Antibody Fv substitutions against UniProt P78833

Target, the protein with UniProt accession P78833: MSFPASTHVYIAKIIGKKGEGDKILDLLSKVNEHVLKSEPFTKTYYFARDAKNPDYIFGLELYDSKEVLENSHKTSNPFLAFANYLTSTHAPLAEPLQLLNFKVVDGHLDKDNLGPDAKDYVLYTEYTGDSATLKQQLTVNPKADTSLIIHSLDDPSLYAVVTRYSKSGIEPGPAEISGATSVSQQVIYSGVGFLNRP

Starting Fv: VH: QVQLQQWGAGLLKPSETLSLTCAVYGGSFSDYYWSWIRQPPGKGLEWIGEIYHSGSTNYNPSLKSRVTISVETSKNQFSLKLSSVTAADTAVYYCARGDYWSGSFDYWGRGTLVTVSS VL: DIEMTQSPDSLAVSLGERATINCRSSQSVLYSSNNKNYLAWYQQNPGQPPKLLIYWASTRESGVPDRFSGSGSGTDFTLTISSLQAEDVAVYYCQQYYSTPYTFGQGTKVEIK

Modelled complex:
Amino acid sequence: MSFPASTHVYIAKIIGKKGEGDKILDLLSKVNEHVLKSEPFTKTYYFARDAKNPDYIFGLELYDSKEVLENSHKTSNPFLAFANYLTSTHAPLAEPLQLLNFKVVDGHLDKDNLGPDAKDYVLYTEYTGDSATLKQQLTVNPKADTSLIIHSLDDPSLYAVVTRYSKSGIEPGPAEISGATSVSQQVIYSGVGFLNRP
Amino acid sequence: QVQLQQWGAGLLKPSETLSLTCAVYGGSFSDYYWSWIRQPPGKGLEWIGEIYHSGSTNYNPSLKSRVTISVETSKNQFSLKLSSVTAADTAVYYCARGDYWSGSFDYWGRGTLVTVSS
Amino acid sequence: DIEMTQSPDSLAVSLGERATINCRSSQSVLYSSNNKNYLAWYQQNPGQPPKLLIYWASTRESGVPDRFSGSGSGTDFTLTISSLQAEDVAVYYCQQYYSTPYTFGQGTKVEIK
């Protein structure tokens, strides 16, 4: 699988106050409708809940370039409505929005959207450690429907892996990587959007 | 330690609606699927359906037209309604936790015998 | 629907002897993408709810004695009790969780000969 070298990846960590997850996802579903219709160079636009905290919203966004993001997505009316809600005096976030910048190292996307009736989950795993060692040890899982290895543009020691299987029952726990000094995993479910443009 | 406690009426007449509630104690409500499973006396187990804390449901197609499973997340409770009961619906009804990671049922309620009179 | 068929329907085994229960699914419960068999085994004592023994076809649930083991793949599975104890007198069920509706075998009653 190849991605253009210009491919820009965002990981969004949106930690809402208690009860805010539904509204945040509702606004993001409207952004997704606009992205599908009007932003053909957006490869992935997927937002979903953390399985342990339903008000913690995880986002995965892939754009053909950072310029696509800045010139079309950030200026759209649905995005502005979403962004204005997050910064409103209602103050829906428990923590400041985290928007992490990555590039693609290797991997593939799938064509299936995660629907509310699917038992499929997405695993998002962060590995921190020696960059060269992590790059060598992290490998694409060819049996996964989505297997994406990304490297932080903000923190060279940080890699992340996004994995999806089309059937439920994925064995929990991250792969052991000897080069990692820190590992964290999120299980993500019941999202809106797409992992690969239909 | 996770415990599931269930309650509801145990004796019904034909055409009535079966209604059972299950409360979850000692564990996370939001990380699991919650199921209803029934067992006619002296017979095997039949999965009725499941619900996630979001309200998302999956039902056994054989019962789908008569089944409603609902959730009250603020109380860590979920419930079963089965409409238009007949003698064939006489069974012990169990609530159970679906283990997301293994996909199996690791905790069960004690069961409620529901008898539909003739 | 995936049908689950157990054999035998009942089994009498001397104390300390090996008990073997078979389960067959009407279609494969092996998911090729993760190489996992979506199959569980339960023990049910009279008047009590089922108790999970084995999941993923061969993984023992925490607290289950080593004498219980599961094996098999695809469509054919086996629960083995290596040395039957008095407390193992129960009905045993297999269950697939590959797809909804989740379905159980008809059960196998194990008794002491």

The site considered here includes target helix residues K66, E67, V68, E70 and N71, with D64 and S65 just before them. Around these lie the target's N-terminal stretch S2 to S6, H8, F41, K43, K103 and H151 to D154. Numbering is sequential along each chain, not by an antibody scheme. All structures and outcomes are computed, and none comes from measurement.

Step 1 is heavy S56Y + D99R. The starting Fv has no reliable placement on the target, so neither old residue has assignable contacts. The variant is predicted to bind just as poorly, and its placement remains uncertain. The start stays as the parent sequence.

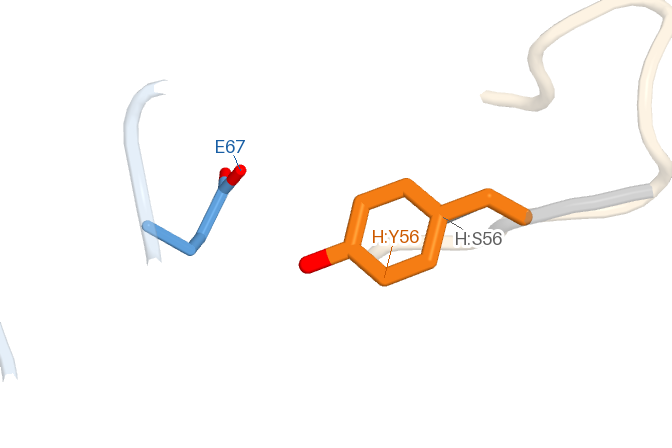
Heavy S56Y near target E67, the old binder overlaid on the new pose, with the old side chain gray, the new one orange and the target blue. Only one of the repeated predictions is pictured each time, with dashes for its possible hydrogen bonds; only those that persist from model to model count as bonds in the text.

Step 2 is heavy H53W + Y100F, again with no old contacts to assign. Predicted binding is equally poor. No definite pose emerges, and both substitutions are dropped.

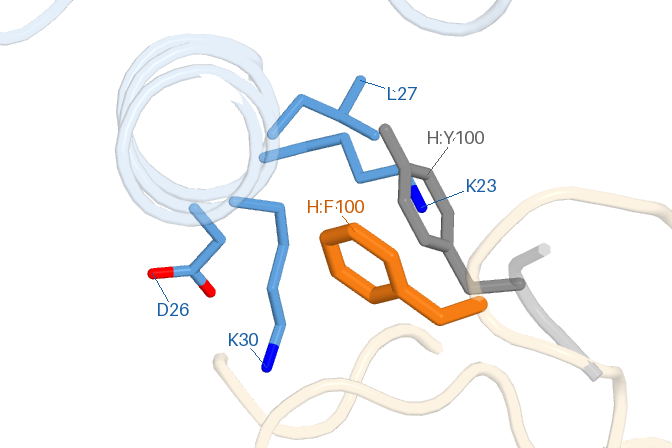
Overlay of heavy Y100F with target K23, D26, L27 and K30.

Step 3 is heavy S56Y + D99R + W101D, all at residues without defined contacts. This Fv is predicted to bind far better and becomes the parent sequence. Heavy D101 forms a salt bridge with target K103, hydrogen-bonds to the backbone of target K66 and lies against target S6, S65 and K66. Heavy R99 pairs with target E67, while heavy Y56 rests on target K103, H151, S152 and L153. Only heavy W101D separates this from step 1, so it is decisive in this background, probably because a small carboxylate suits the lysine and backbone where an indole does not.

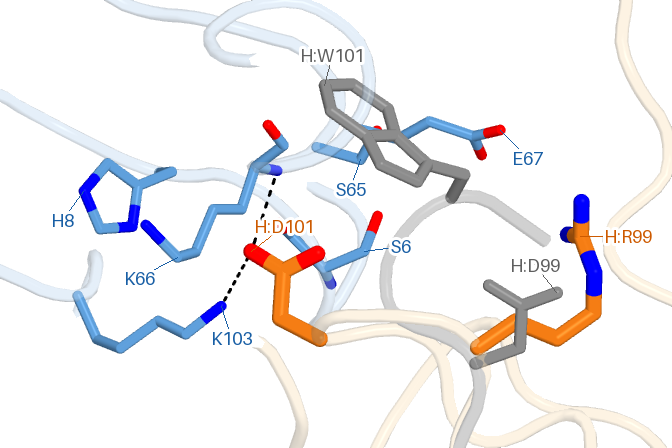
Overlay of heavy W101D + D99R with target S6, H8, S65, K66, E67 and K103.

Step 4, heavy S30D, replaces a serine that grazes target K66. The variant is predicted to bind worse and is discarded. The aspartate finds no lasting partner. Heavy D31 gains a salt bridge with target K66, but heavy Y52 and Y100 lose their packing on that lysine, which may outweigh the gain.

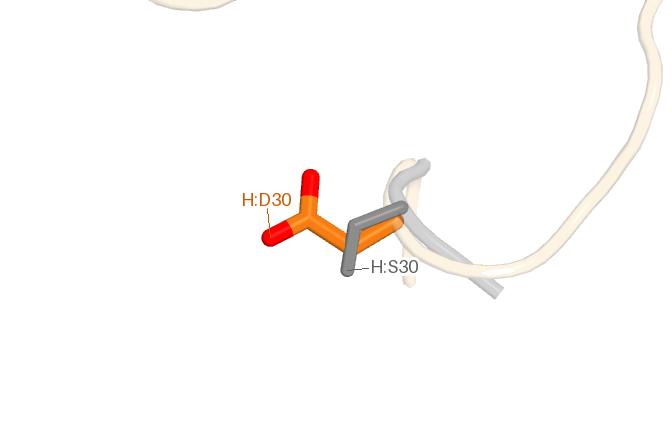
Heavy S30D, with no target residue near enough to draw.

Step 5 combines heavy S102W + light S99T, whose serines brush target S6 and A5, respectively. The pair is predicted to bind better and is carried forward. Heavy W102 covers target S6, D64, S65 and V68 and hydrogen-bonds to target E67, while light T99 still only skims target A5. The indole, offering both a broad face and a donor, is the likelier contributor, although it is not tested alone.

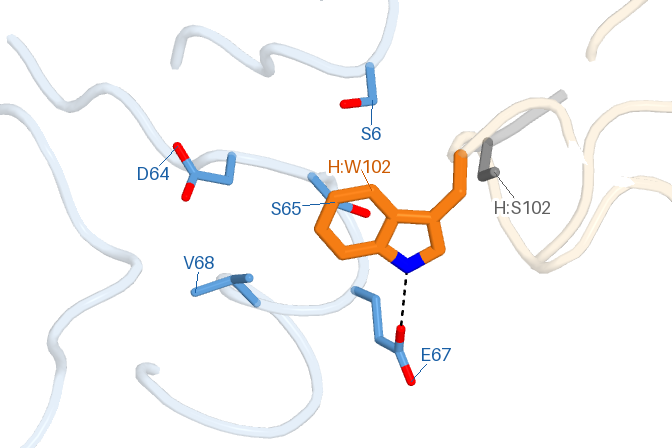
Heavy S102W with target S6, D64, S65, E67 and V68.

Step 6 is heavy Y33F + N58Y. The old tyrosine just reaches target K103 and L153, and the asparagine has no stable contact. Predicted binding is far worse, so the parent sequence stands. The Fv no longer settles into a reliable pose, leaving no contacts to explain the loss.

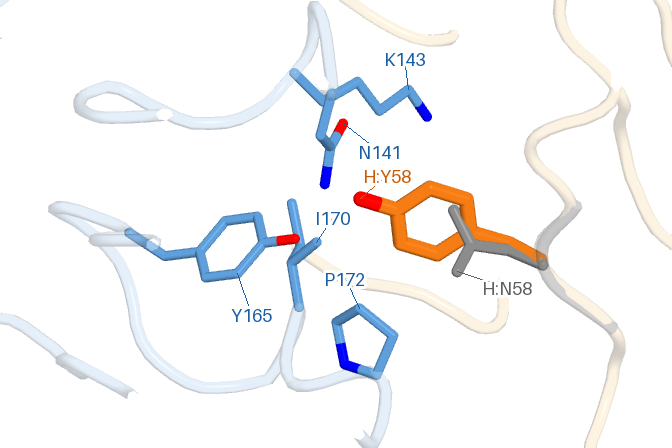
Overlay of heavy N58Y with target N141, K143, Y165, I170 and P172.

Step 7 is heavy Y100W + heavy F105L + light T100Y. Heavy Y100 lies on target E67 and hydrogen-bonds to target N71, heavy F105 has no regular contact, and light T100 grazes target A5. Binding is predicted to be about the same, and nothing is kept. Heavy W100 spans target E67, E70 and N71, hydrogen-bonding to E67, and light Y100 packs against target A5. Heavy D101, however, loses its bonds to target S65 and K103, so gains and losses may cancel.

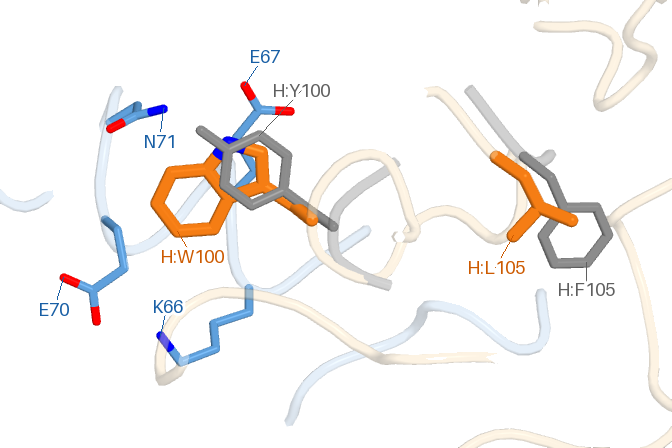
Heavy Y100W + F105L with target K66, E67, E70 and N71.

Step 8 is heavy Y33F + light T100Y. Heavy Y33 is in marginal contact with target K103 and L153, as light T100 is with target A5. The variant is predicted to bind much like the parent sequence, which stays. The new rings meet target L153 and A5 without evident benefit. Since heavy Y33F is tolerated here, heavy N58Y is the likelier cause of the loss in step 6.

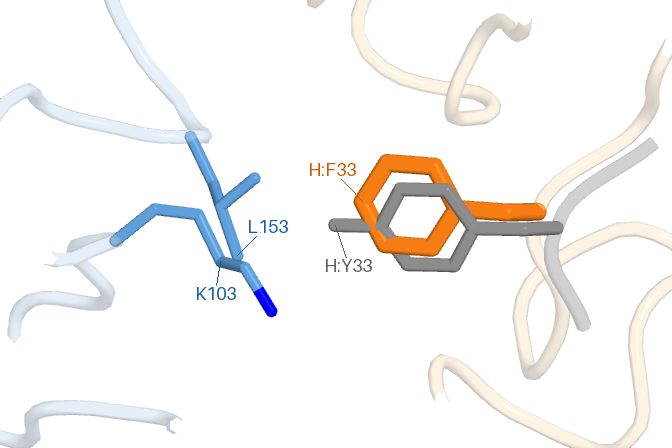
Heavy Y33F with target K103 and L153.

Step 9 is heavy Y33F + heavy G98E + heavy F105L + light Y102W. Heavy Y33 skims target K103 and L153, light Y102 rests on target A5, and the other two lack steady contacts. The set is predicted to bind worse and is dropped. Heavy F33 meets target L153, and light W102 stays on target A5. Hydrogen bonds from heavy Y100 to target N71 and from heavy D101 to target S65 disappear, suggesting a shift in CDR-H3 that cannot be assigned to one substitution.

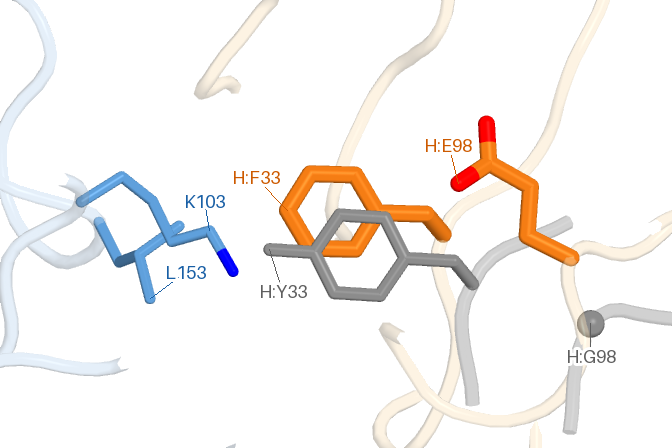
Heavy Y33F + G98E with target K103 and L153.

Step 10 joins heavy Y33F + N58D + S104Y with light T100Y + Y102W. Heavy Y33 brushes target K103 and L153, while heavy N58 and S104 have no regular partner. At target A5, light T100 makes a glancing contact and light Y102 a fuller one. Predicted to bind better, this variant becomes the parent sequence. Both new light-chain rings sit on target A5, heavy F33 only grazes target L153, and heavy D58 and Y104 make no persistent contact. These small changes do not explain the gain.

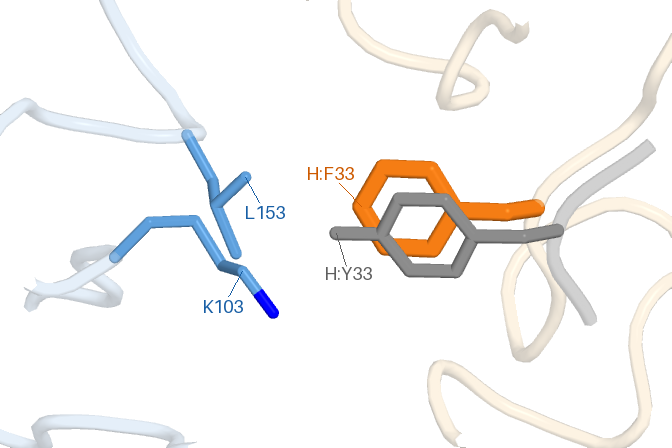
Heavy Y33F beside target K103 and L153.

Step 11 is heavy Y56T + heavy D101L + light Y98I. Heavy Y56 covers target K103 and H151 to L153, and heavy D101 bonds to target S65, K66 and K103. Light Y98 lies on target P4 and shares a backbone hydrogen bond with target A5. The variant is predicted to bind far worse and is rejected. No dependable pose remains, plausibly because two rings are gone and leucine cannot replace the carboxylate's polar bonds.

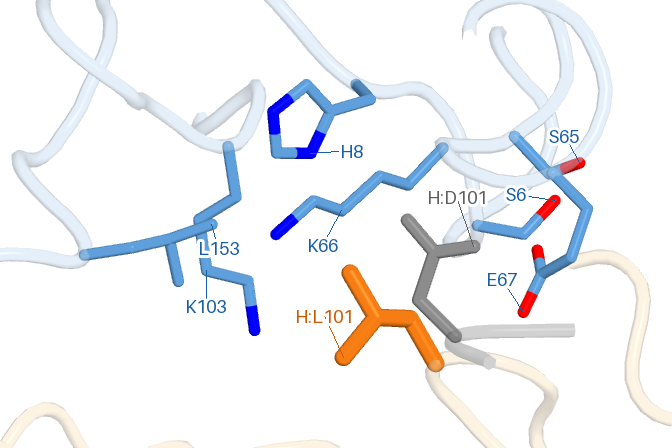
Heavy D101L with target S6, H8, S65, K66, E67, K103 and L153.

Step 12 is heavy H53D + K64Q + G98E + F105L, together with light K36Q. Only light K36 has a steady contact, against target F41, and heavy K64 is in the framework. This Fv is predicted to bind slightly better, and all five substitutions enter the parent sequence. Light Q36 only skims target F41, and the four heavy residues still lack stable contacts. Elsewhere, heavy D31 gains a salt bridge with target K66, and the one between heavy R99 and target E67 reappears. The benefit may be indirect.

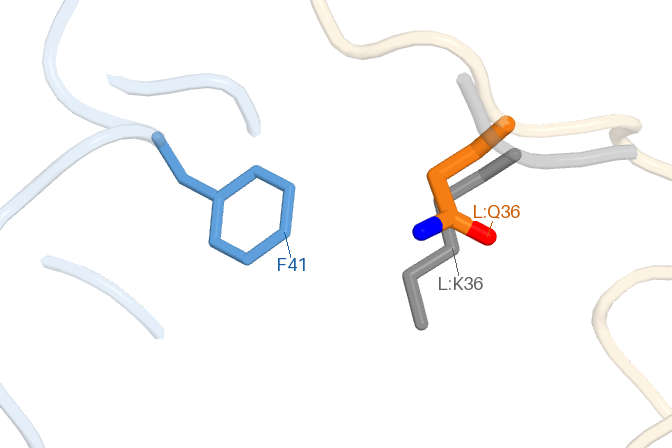
Light K36Q with target F41.

Step 13 is heavy Y52I + light Y100V. The heavy tyrosine touches target K66 and L153, and the light one target A5. Predicted binding is essentially unchanged, and the parent sequence stays. Heavy I52 retains only target L153, light V100 just reaches target A5, and heavy Y56 loses much of its packing. New contacts, including heavy F33 on target K103 and a hydrogen bond from light S33 to target K43, may compensate.

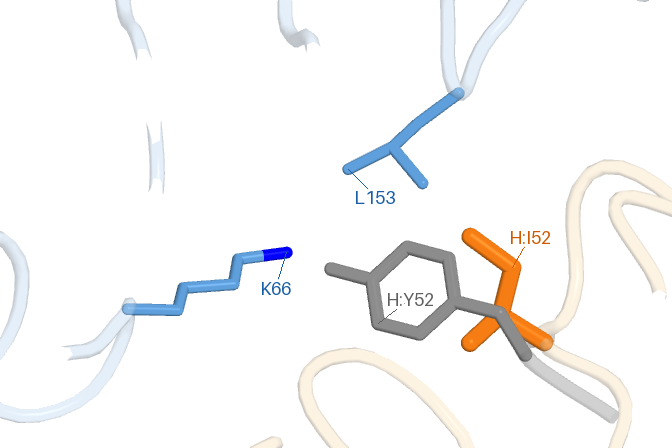
Heavy Y52I with target K66 and L153.

Step 14 is heavy Y100N + light Y31W. Heavy Y100 lies across target E67 and E70 and hydrogen-bonds to target N71, while light Y31 rests on target P4. The pair is predicted to bind far worse and is discarded. Heavy N100 keeps only target E67, and heavy D31 and Y52 stop packing on target K66, although light W31 spreads over target M1, P4, K43 and D64. Reduced coverage of the helix is a plausible cause, but the bulkier light residue may also contribute.

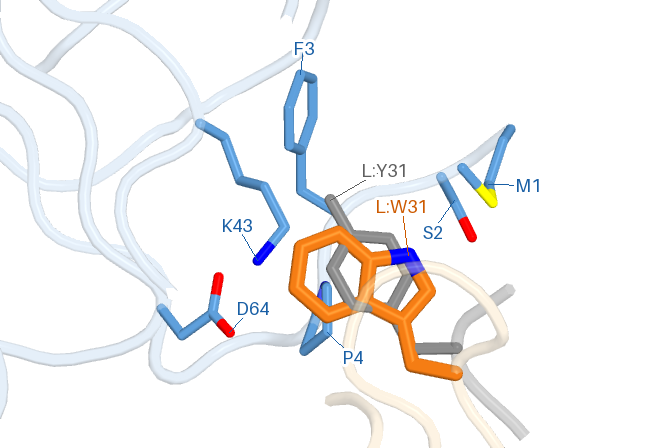
Light Y31W with target M1, S2, F3, P4, K43 and D64.

The best design is that of step 12, which also carries the substitutions of steps 3, 5 and 10. It is predicted to bind far better than the start, with a confidently modelled interface.

Final Fv: VH: QVQLQQWGAGLLKPSETLSLTCAVYGGSFSDYFWSWIRQPPGKGLEWIGEIYDSGYTDYNPSLQSRVTISVETSKNQFSLKLSSVTAADTAVYYCARERYDWGYLDYWGRGTLVTVSS VL: DIEMTQSPDSLAVSLGERATINCRSSQSVLYSSNNQNYLAWYQQNPGQPPKLLIYWASTRESGVPDRFSGSGSGTDFTLTISSLQAEDVAVYYCQQYYTYPWTFGQGTKVEIK

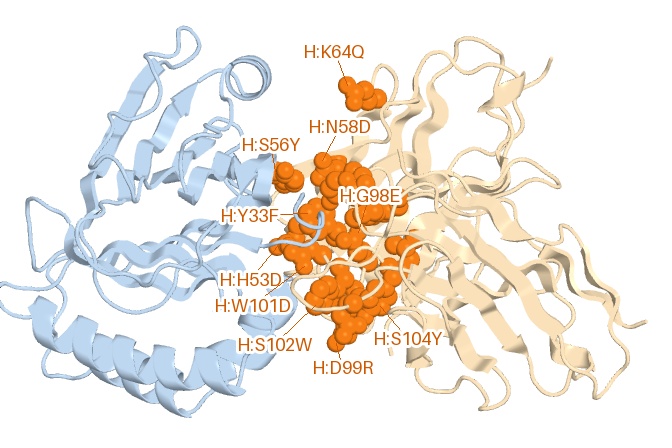
The final complex, with the target pale blue, the binder pale orange and side chains that differ from the start as orange spheres.

The predictions favor a CDR-H3 fitted to target D64 through N71. They prefer aspartate at heavy 101 for target S65, K66 and K103, tryptophan at heavy 102 over the start of the helix, and a hydrogen-bonding aromatic at heavy 100. Heavy R99 and D31 supply opposite charges to target E67 and K66. On one flank, heavy Y56 covers target H151 to L153. On the other, light Y31, Y38, Y98, Y100 and W102 surround target P4 and A5. Heavy 52 and light 100 tolerate smaller hydrophobic residues.

The predictions disfavor aspartate at heavy 30 and, probably, tyrosine at heavy 58. They also argue against making heavy 101 hydrophobic while removing the rings at heavy 56 and light 98, and against shrinking heavy 100 while enlarging light 31.